A cysteine, the first of two side by side in a loop, marks one edge of the site considered here on ArsD, the arsenical resistance operon transcriptional repressor from Bacteroidales. The binder is a 76-residue miniprotein that meets the site with two helices. Every structure and every effect on binding described here comes from a computer prediction, not from measurement.

Target sequence: MTQKITVFELGGCCATSLMNPEVQNEQEKINQYALVLKDKGIDLMRVNVAMKPSMLLQIPGMNEYLDTNGMNTFPITVLDGKIVKDKSYPTKVEISQWSGIEL

Starting binder: QLEELSEARLERIDRVFAEAFEKLKRLYASGSGSGSADAERRFFEMLRYLLRYLSDNPDKPLDEEEVLEEFLRFLQ

Computed backbone of the complex, before any changes:
């Protein structure tokens, strides 16, 4: 049973993702899903790697994953410690499937 | 190896990285014209260095000065 979904973002100072309205729209969708899942006891969060690189370092296999895929790997979605998606934000359908909660 | 870092070590990692990131932000906020794509690339290079350093030295105490010097090198 899914307990935690983490979306790692490569955000930064003048990072391209912060200037991209499509990315901002995806971030807002994730924020909305997180509110629904919180009511159901499931933790969905976005983590800005610039603020908390230590959280990324704790994911098994992440070092090799980034070496292989470069900076285009982000955003990276981790489900209960396992990488399940990269290069785009998780969709409503994917989050519903992983969490078992119909969004 | 990266899975079992102590809380104190994780805090030091975040602190050193945040210091370098703040310097990066100031550099690009001063408006050289190189743009946000260059800043994002340098940020990613700093992140990759940190991950490689920790992978290569799993039991070594974090040398904050050494890591910070390397981060500053990415800002050139």
């Amino acid at each position: 049973m899914t307990q935690k979904i983490t979306v790692f973002e490569l955000g930064g100072c003048c990072a391209t993702s912060l200037m991209n309205p499509e990315v901002q729209n995806e971030q807002e969708k994730i924020n909305q899903y997180a509110l629904v899942l919180k009511d159901k006891g499931i933790d969905l969060m976005r983590v800005n790697v610039a603020m908390k690189p230590s959280m990324l370092l704790q994911i098994p296999g992440m070092n090799e994953y980034l070496d292989t895929n470069g900076m285009n790997t982000f955003p990276i979605t981790v489900l209960d410690g396992k990488i399940v998606k990269d290069k785009s934000y998780p969709t409503k359908v994917e989050i519903s499937q992983w969490s078992g909660i119909e969004l | 190896q990266l899975e079992e870092l102590s809380e104190a070590r994780l805090e030091r990692i975040d602190r050193v990285f945040a210091e370098a990131f703040e310097k990066l932000k100031r550099l690009y906020a001063s408006g050289s014209g190189s743009g946000s794509a260059d800043a994002e690339r340098r940020f990613f290079e700093m992140l990759r260095y940190l991950l490689r350093y920790l992978s290569d030295n799993p039991d070594k105490p974090l040398d904050e000065e050494e890591v910070l010097e390397e981060f500053l090198r990415f800002l050139q």

The binder's first helix runs from target S54 and Q58, past A50, to the cysteines C13 and C14. Its second helix covers target L56 and L57 and reaches N63, D67 and M71. Each design is compared with its parent, the best design up to that point.

The first design carries L10T/D14V/F17V/A37Q, which the model estimates to diminish binding greatly. No reliable bound arrangement emerges. In the parent, binder L10 lies against target S54 and Q58, D14 hydrogen bonds to S54, and F17 covers A50 and P53, while A37 has no regular partner. Valine can replace neither a carboxylate's hydrogen bonds nor a ring's surface, so the first helix probably loses several footholds at once.

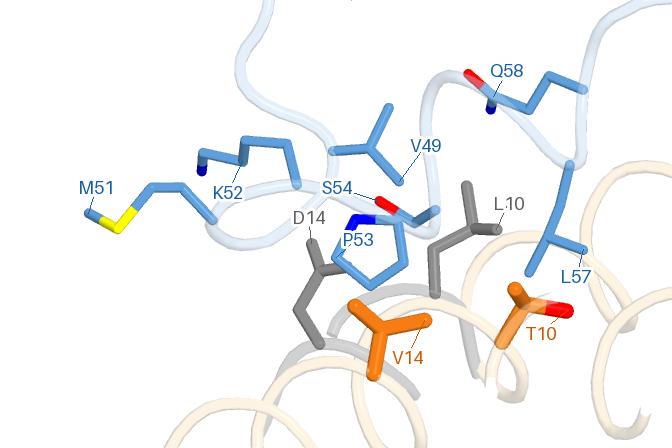
D14V and L10T, laid onto the parent's pose near target P53, S54 and Q58, with old side chains gray, new ones orange and target residues blue. In every panel, a dashed line is a polar contact in that particular model; a bond that most other predictions lack is treated as absent in the text.

The modeled complex suggests that Q1S/L10Q/F21L/S36P tightens binding. Binder Q10 stays against target S54 and adds a hydrogen bond to Q58, a polar partner suited to an amide. L21 keeps target C13 but lets go of A50, P36 meets T16 where the serine met C14, and position 1 remains unengaged. No edit can be credited separately. All four are carried into the new parent.

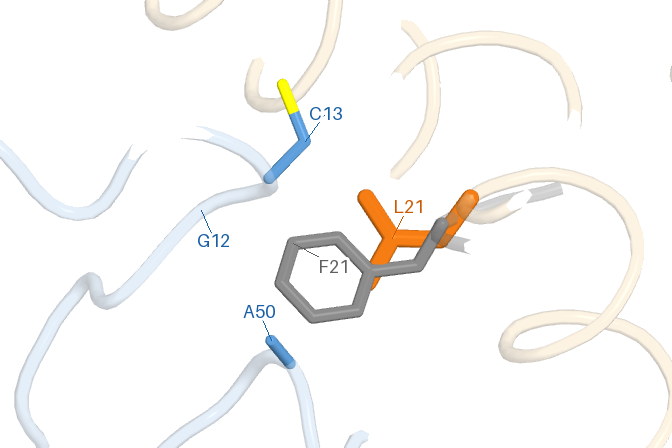
F21L beside target G12, C13 and A50.

With Y28A/E40P/L51K/L54E, the predicted complex seems more loosely bound. Binder L51 and L54 both rest on target L57 in the parent, and neither charged replacement keeps that contact. P40 also gives up a hydrogen bond to target S17, and A28 a faint contact with C14. Uncovering L57 is a plausible cause, since charged groups make poor neighbors for a leucine.

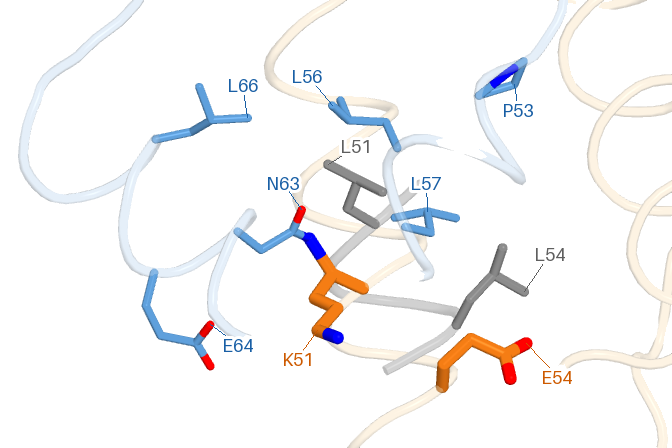
L51K and L54E near target L56, L57 and N63.

In the Q10R variant, predicted recognition of the target is intact. The arginine lies along target S54 and Q58 without the glutamine's hydrogen bond, so that bond appears dispensable when another long side chain fills the space. The parent keeps Q10.

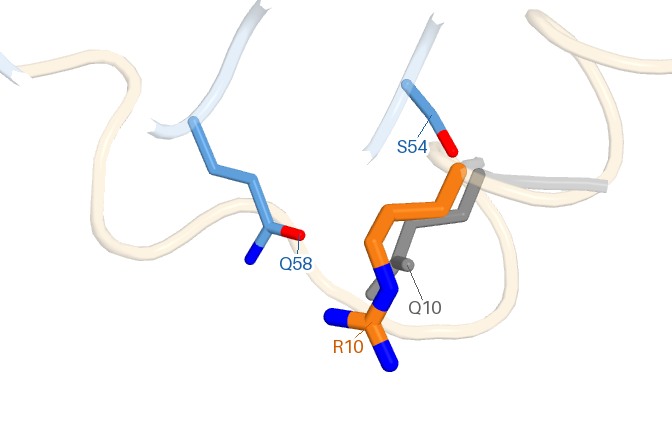
Q10R with target S54 and Q58.

Judged against the parent, E40M confers essentially no change in predicted binding. This second-helix position trades a hydrogen bond to target S17 for nonpolar contact with target L10. The two may be of similar worth, and the edit is not retained.

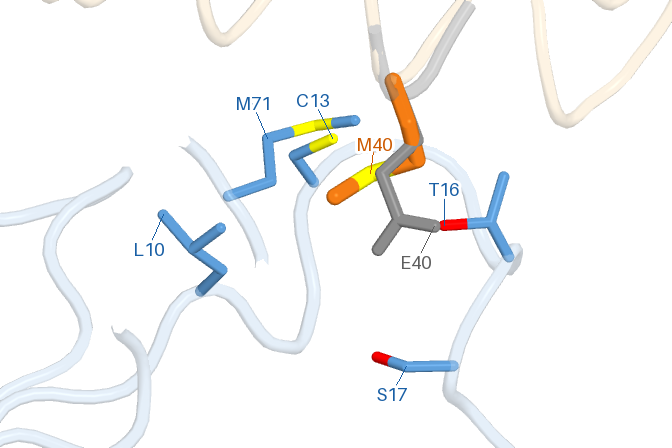
E40M among target L10, S17 and M71.

Upon R52E, the complex is expected to form about as readily. Binder R52 only grazes target N63 and D67, and the glutamate brings a negative charge close to D67. Tolerance of this reversal suggests a peripheral position where water screens the repulsion. The arginine stays.

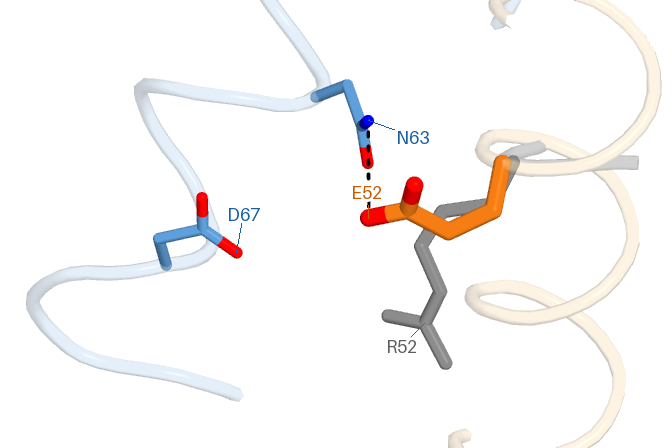
R52E near target N63 and D67.

The model estimates that D14Y/K25E/R48L/R52M sharply diminishes binding. It cannot place this binder with confidence. The edits remove D14's hydrogen bonds to target S54, alter the lysine against C13, and eliminate R48's hydrogen bonds to N63 and salt bridge to D67, along with the neighboring R52. Both helices lose polar attachments, and the blame cannot be divided.

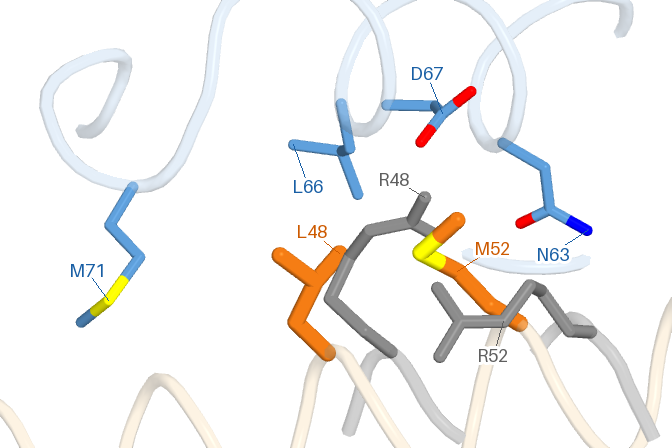
R48L and R52M facing target N63, L66 and D67.

The modeled complex suggests that R48M alone leaves binding about the same. Methionine lies against target L66 and D67 but makes neither the hydrogen bonds nor the salt bridge. A long, flexible side chain apparently suffices here, which points suspicion in the previous design toward its other edits, although leucine may behave differently. The parent is unchanged.

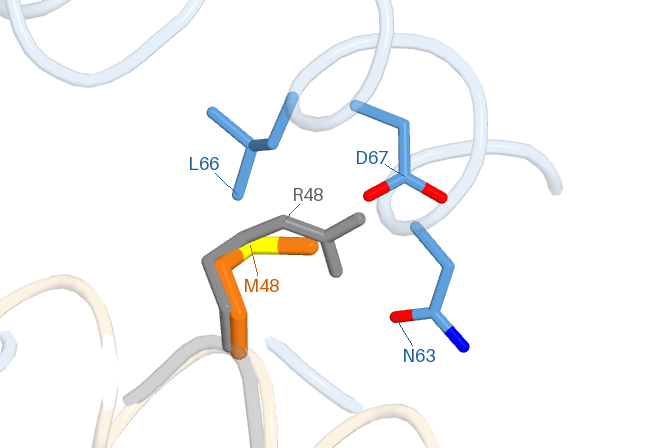
R48M beside target N63, L66 and D67.

With L54V, the predicted complex seems more tightly bound. The valine, on the second helix, touches target L57 just as the leucine does, and a few contacts elsewhere disappear, so the contacts do not explain the gain. A compact nonpolar group may simply fit better. L54V joins the parent.

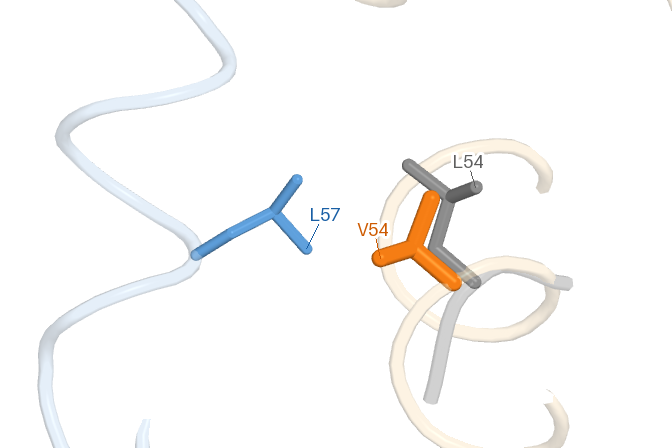
L54V against target L57.

In the L47G variant, predicted recognition is much poorer. Binder L47 sits against target L56, whereas glycine holds no contact. The loss spreads, as binder F17 and L21 leave target A50 and F43 leaves target L10. Glycine probably opens a cavity in the middle of the interface and may also destabilize the second helix.

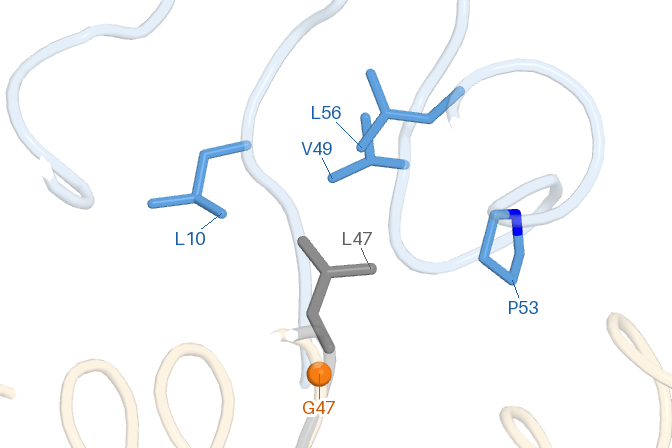
L47G amid target L10, V49, P53 and L56.

Judged against the parent, R41Q confers diminished binding in the model. Both side chains merely brush target M71 from the second helix, so direct contacts offer no explanation. An effect of the lost charge is possible but unproven, and R41 stays.

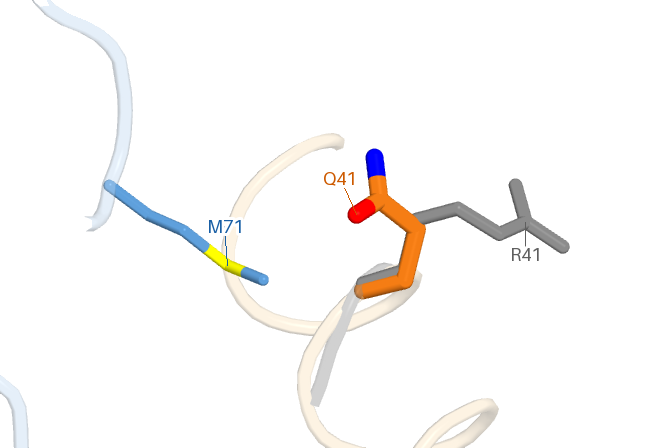
R41Q near target M71.

Upon D14S, the complex is predicted to form less readily. Binder D14 nestles against target K52 and P53 and hydrogen bonds to both the backbone and the side chain of S54. Serine instead bonds to the backbone of target M51. Aspartate is well suited to capping the exposed backbone amides at the start of a helix, as around S54, and the shorter, neutral serine seems unable to take over.

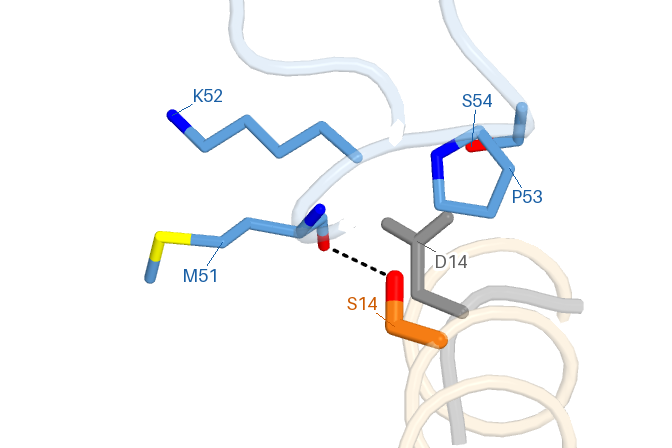
D14S beside target M51, K52, P53 and S54.

The model estimates that L47D/R48K/L50Q/R52V greatly diminishes binding. It finds no dependable docking for this design. In the parent, binder L47 and L50 contact target L56 and P53, and both arginines form salt bridges with D67. Each arginine has tolerated a replacement on its own, so the likelier cause is the cost of burying polar groups where the leucines were.

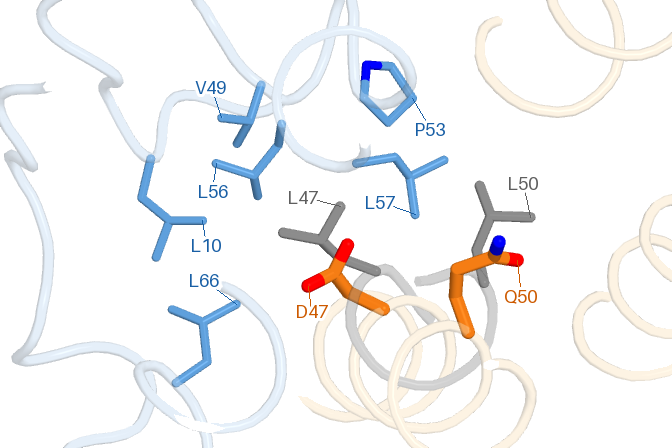
L47D and L50Q, laid onto the parent's pose near target V49, P53 and L56.

The modeled complex suggests that L50D loosens binding. The aspartate abandons the leucine's contact with target P53, and binder F17 and L21 again slip away from target A50. A proline ring offers a carboxylate nothing to pair with, which is consistent with a need for a nonpolar side chain here.

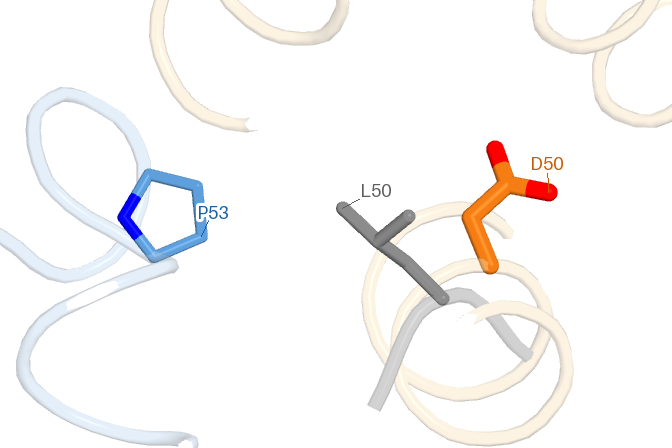
L50D next to target P53.

With F17A/L24F/K25Q/L51Y, the predicted complex seems far more loosely bound. Binder A17 keeps target P53 but loses A50, and F24 no longer touches C13, although Q25 hydrogen bonds to that cysteine's backbone. Y51 stays near target L57 and N63 but gives up L56 and a hydrogen bond to N63. Nonpolar contact thins on both helices, probably through more than one edit.

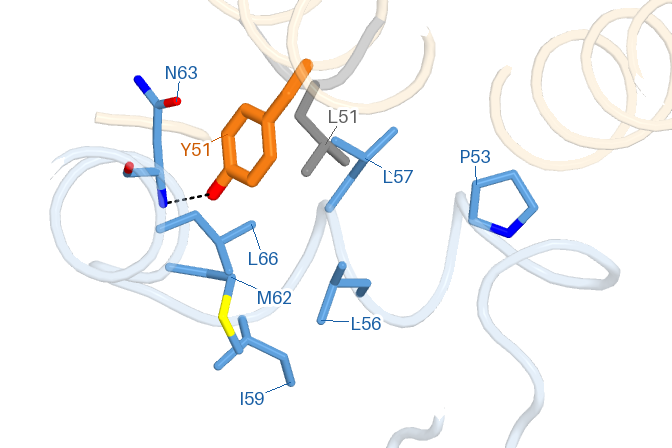
L51Y among target L56, L57 and N63.

In the F44W variant, predicted recognition is better. The phenylalanine on the second helix contacts target L10, G70 and M71. Tryptophan keeps these and extends to L66 and F74, so its larger ring appears to fill a hydrophobic pocket more completely. F44W is carried forward.

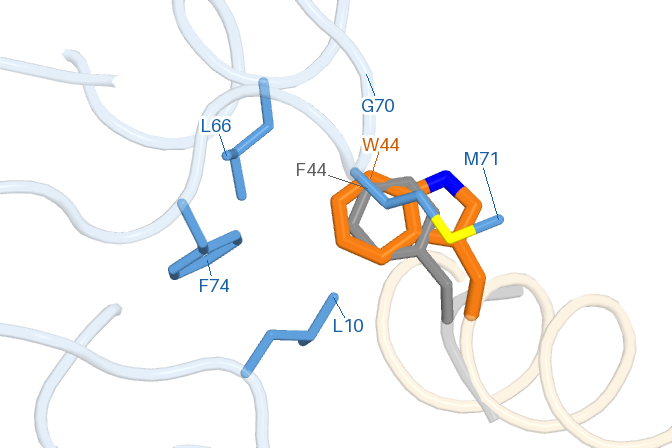
F44W with target L10, L66, G70, M71 and F74.

Judged against this parent, W44V/L51F/V54I/S55L confers greatly diminished binding in the model. Of the tryptophan's partners, V44 retains only target M71. F51 reaches further, to target M62 and L66, but it and L55 both lose hydrogen bonds to N63, and I54 only skims L57. The emptied pocket is a likely contributor, and added bulk elsewhere does not make up the loss.

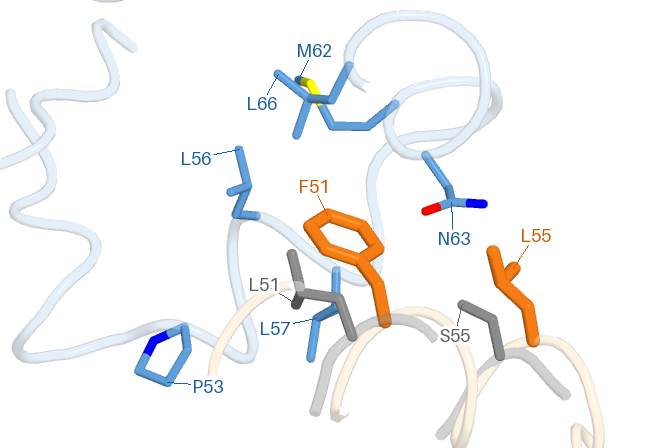
L51F and S55L near target L57, M62, N63 and L66.

Upon E3V, the complex is expected to form about as readily. The glutamate, in the binder's N-terminal loop, has no lasting target contact, and the valine makes only a glancing one with target L57. The position seems too peripheral to matter, and the edit is not retained.

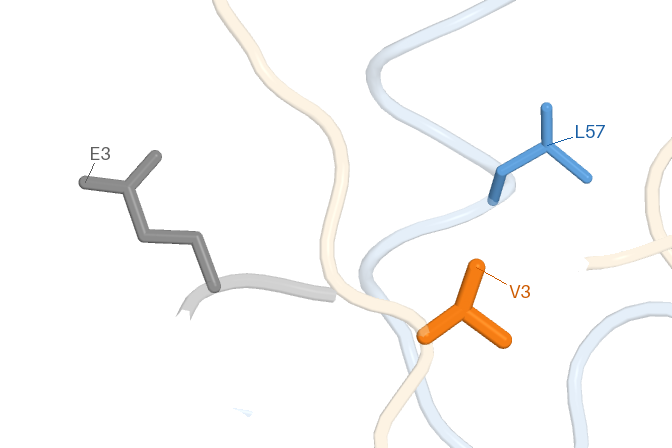
E3V near target L57, with the parent laid onto the new pose.

The best design overall therefore carries Q1S/L10Q/F21L/S36P/F44W/L54V. It is predicted to bind far better than the starting binder, with a confidently modeled interface.

Final binder: SLEELSEARQERIDRVFAEALEKLKRLYASGSGSGPADAERRFWEMLRYLLRYVSDNPDKPLDEEEVLEEFLRFLQ

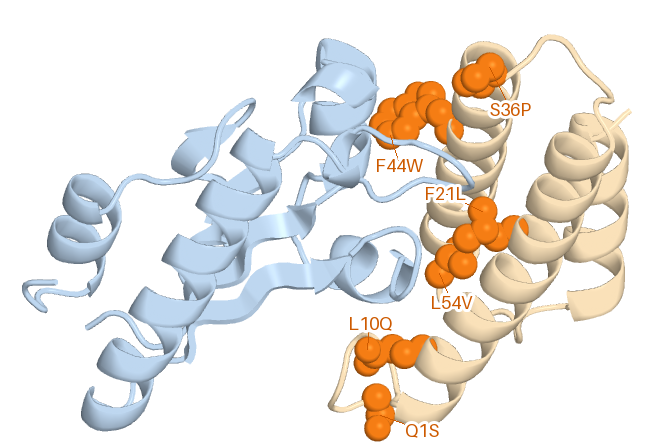
The final complex, with the target pale blue, the binder pale orange and the side chains that differ from the start as orange spheres.

The predictions favor a nonpolar core with a precisely placed polar anchor. Binder position 44 does best with a large aromatic ring, tryptophan, in the pocket lined by target L10, L66, G70, M71 and F74. Leucines at 47 and 50 suit the surface around target V49, P53 and L56, and a compact valine at 54 suits L57. Aspartate at 14 supplies the anchor at target S54. Binder F17 over target A50 and P53, L51 beside L57 and N63, and the first-helix residues along the cysteines are worth preserving, although the evidence for them comes only from combined edits. Binder R41 is also favored over glutamine, for unclear reasons.

Binder positions 3, 10, 40, 48 and 52 each accept the single replacement tried, so even a prominent salt bridge to target D67 can be given up. What the predictions disfavor is shrinking the core side chains, putting charges against the target's nonpolar patch, and losing the aspartate that meets S54.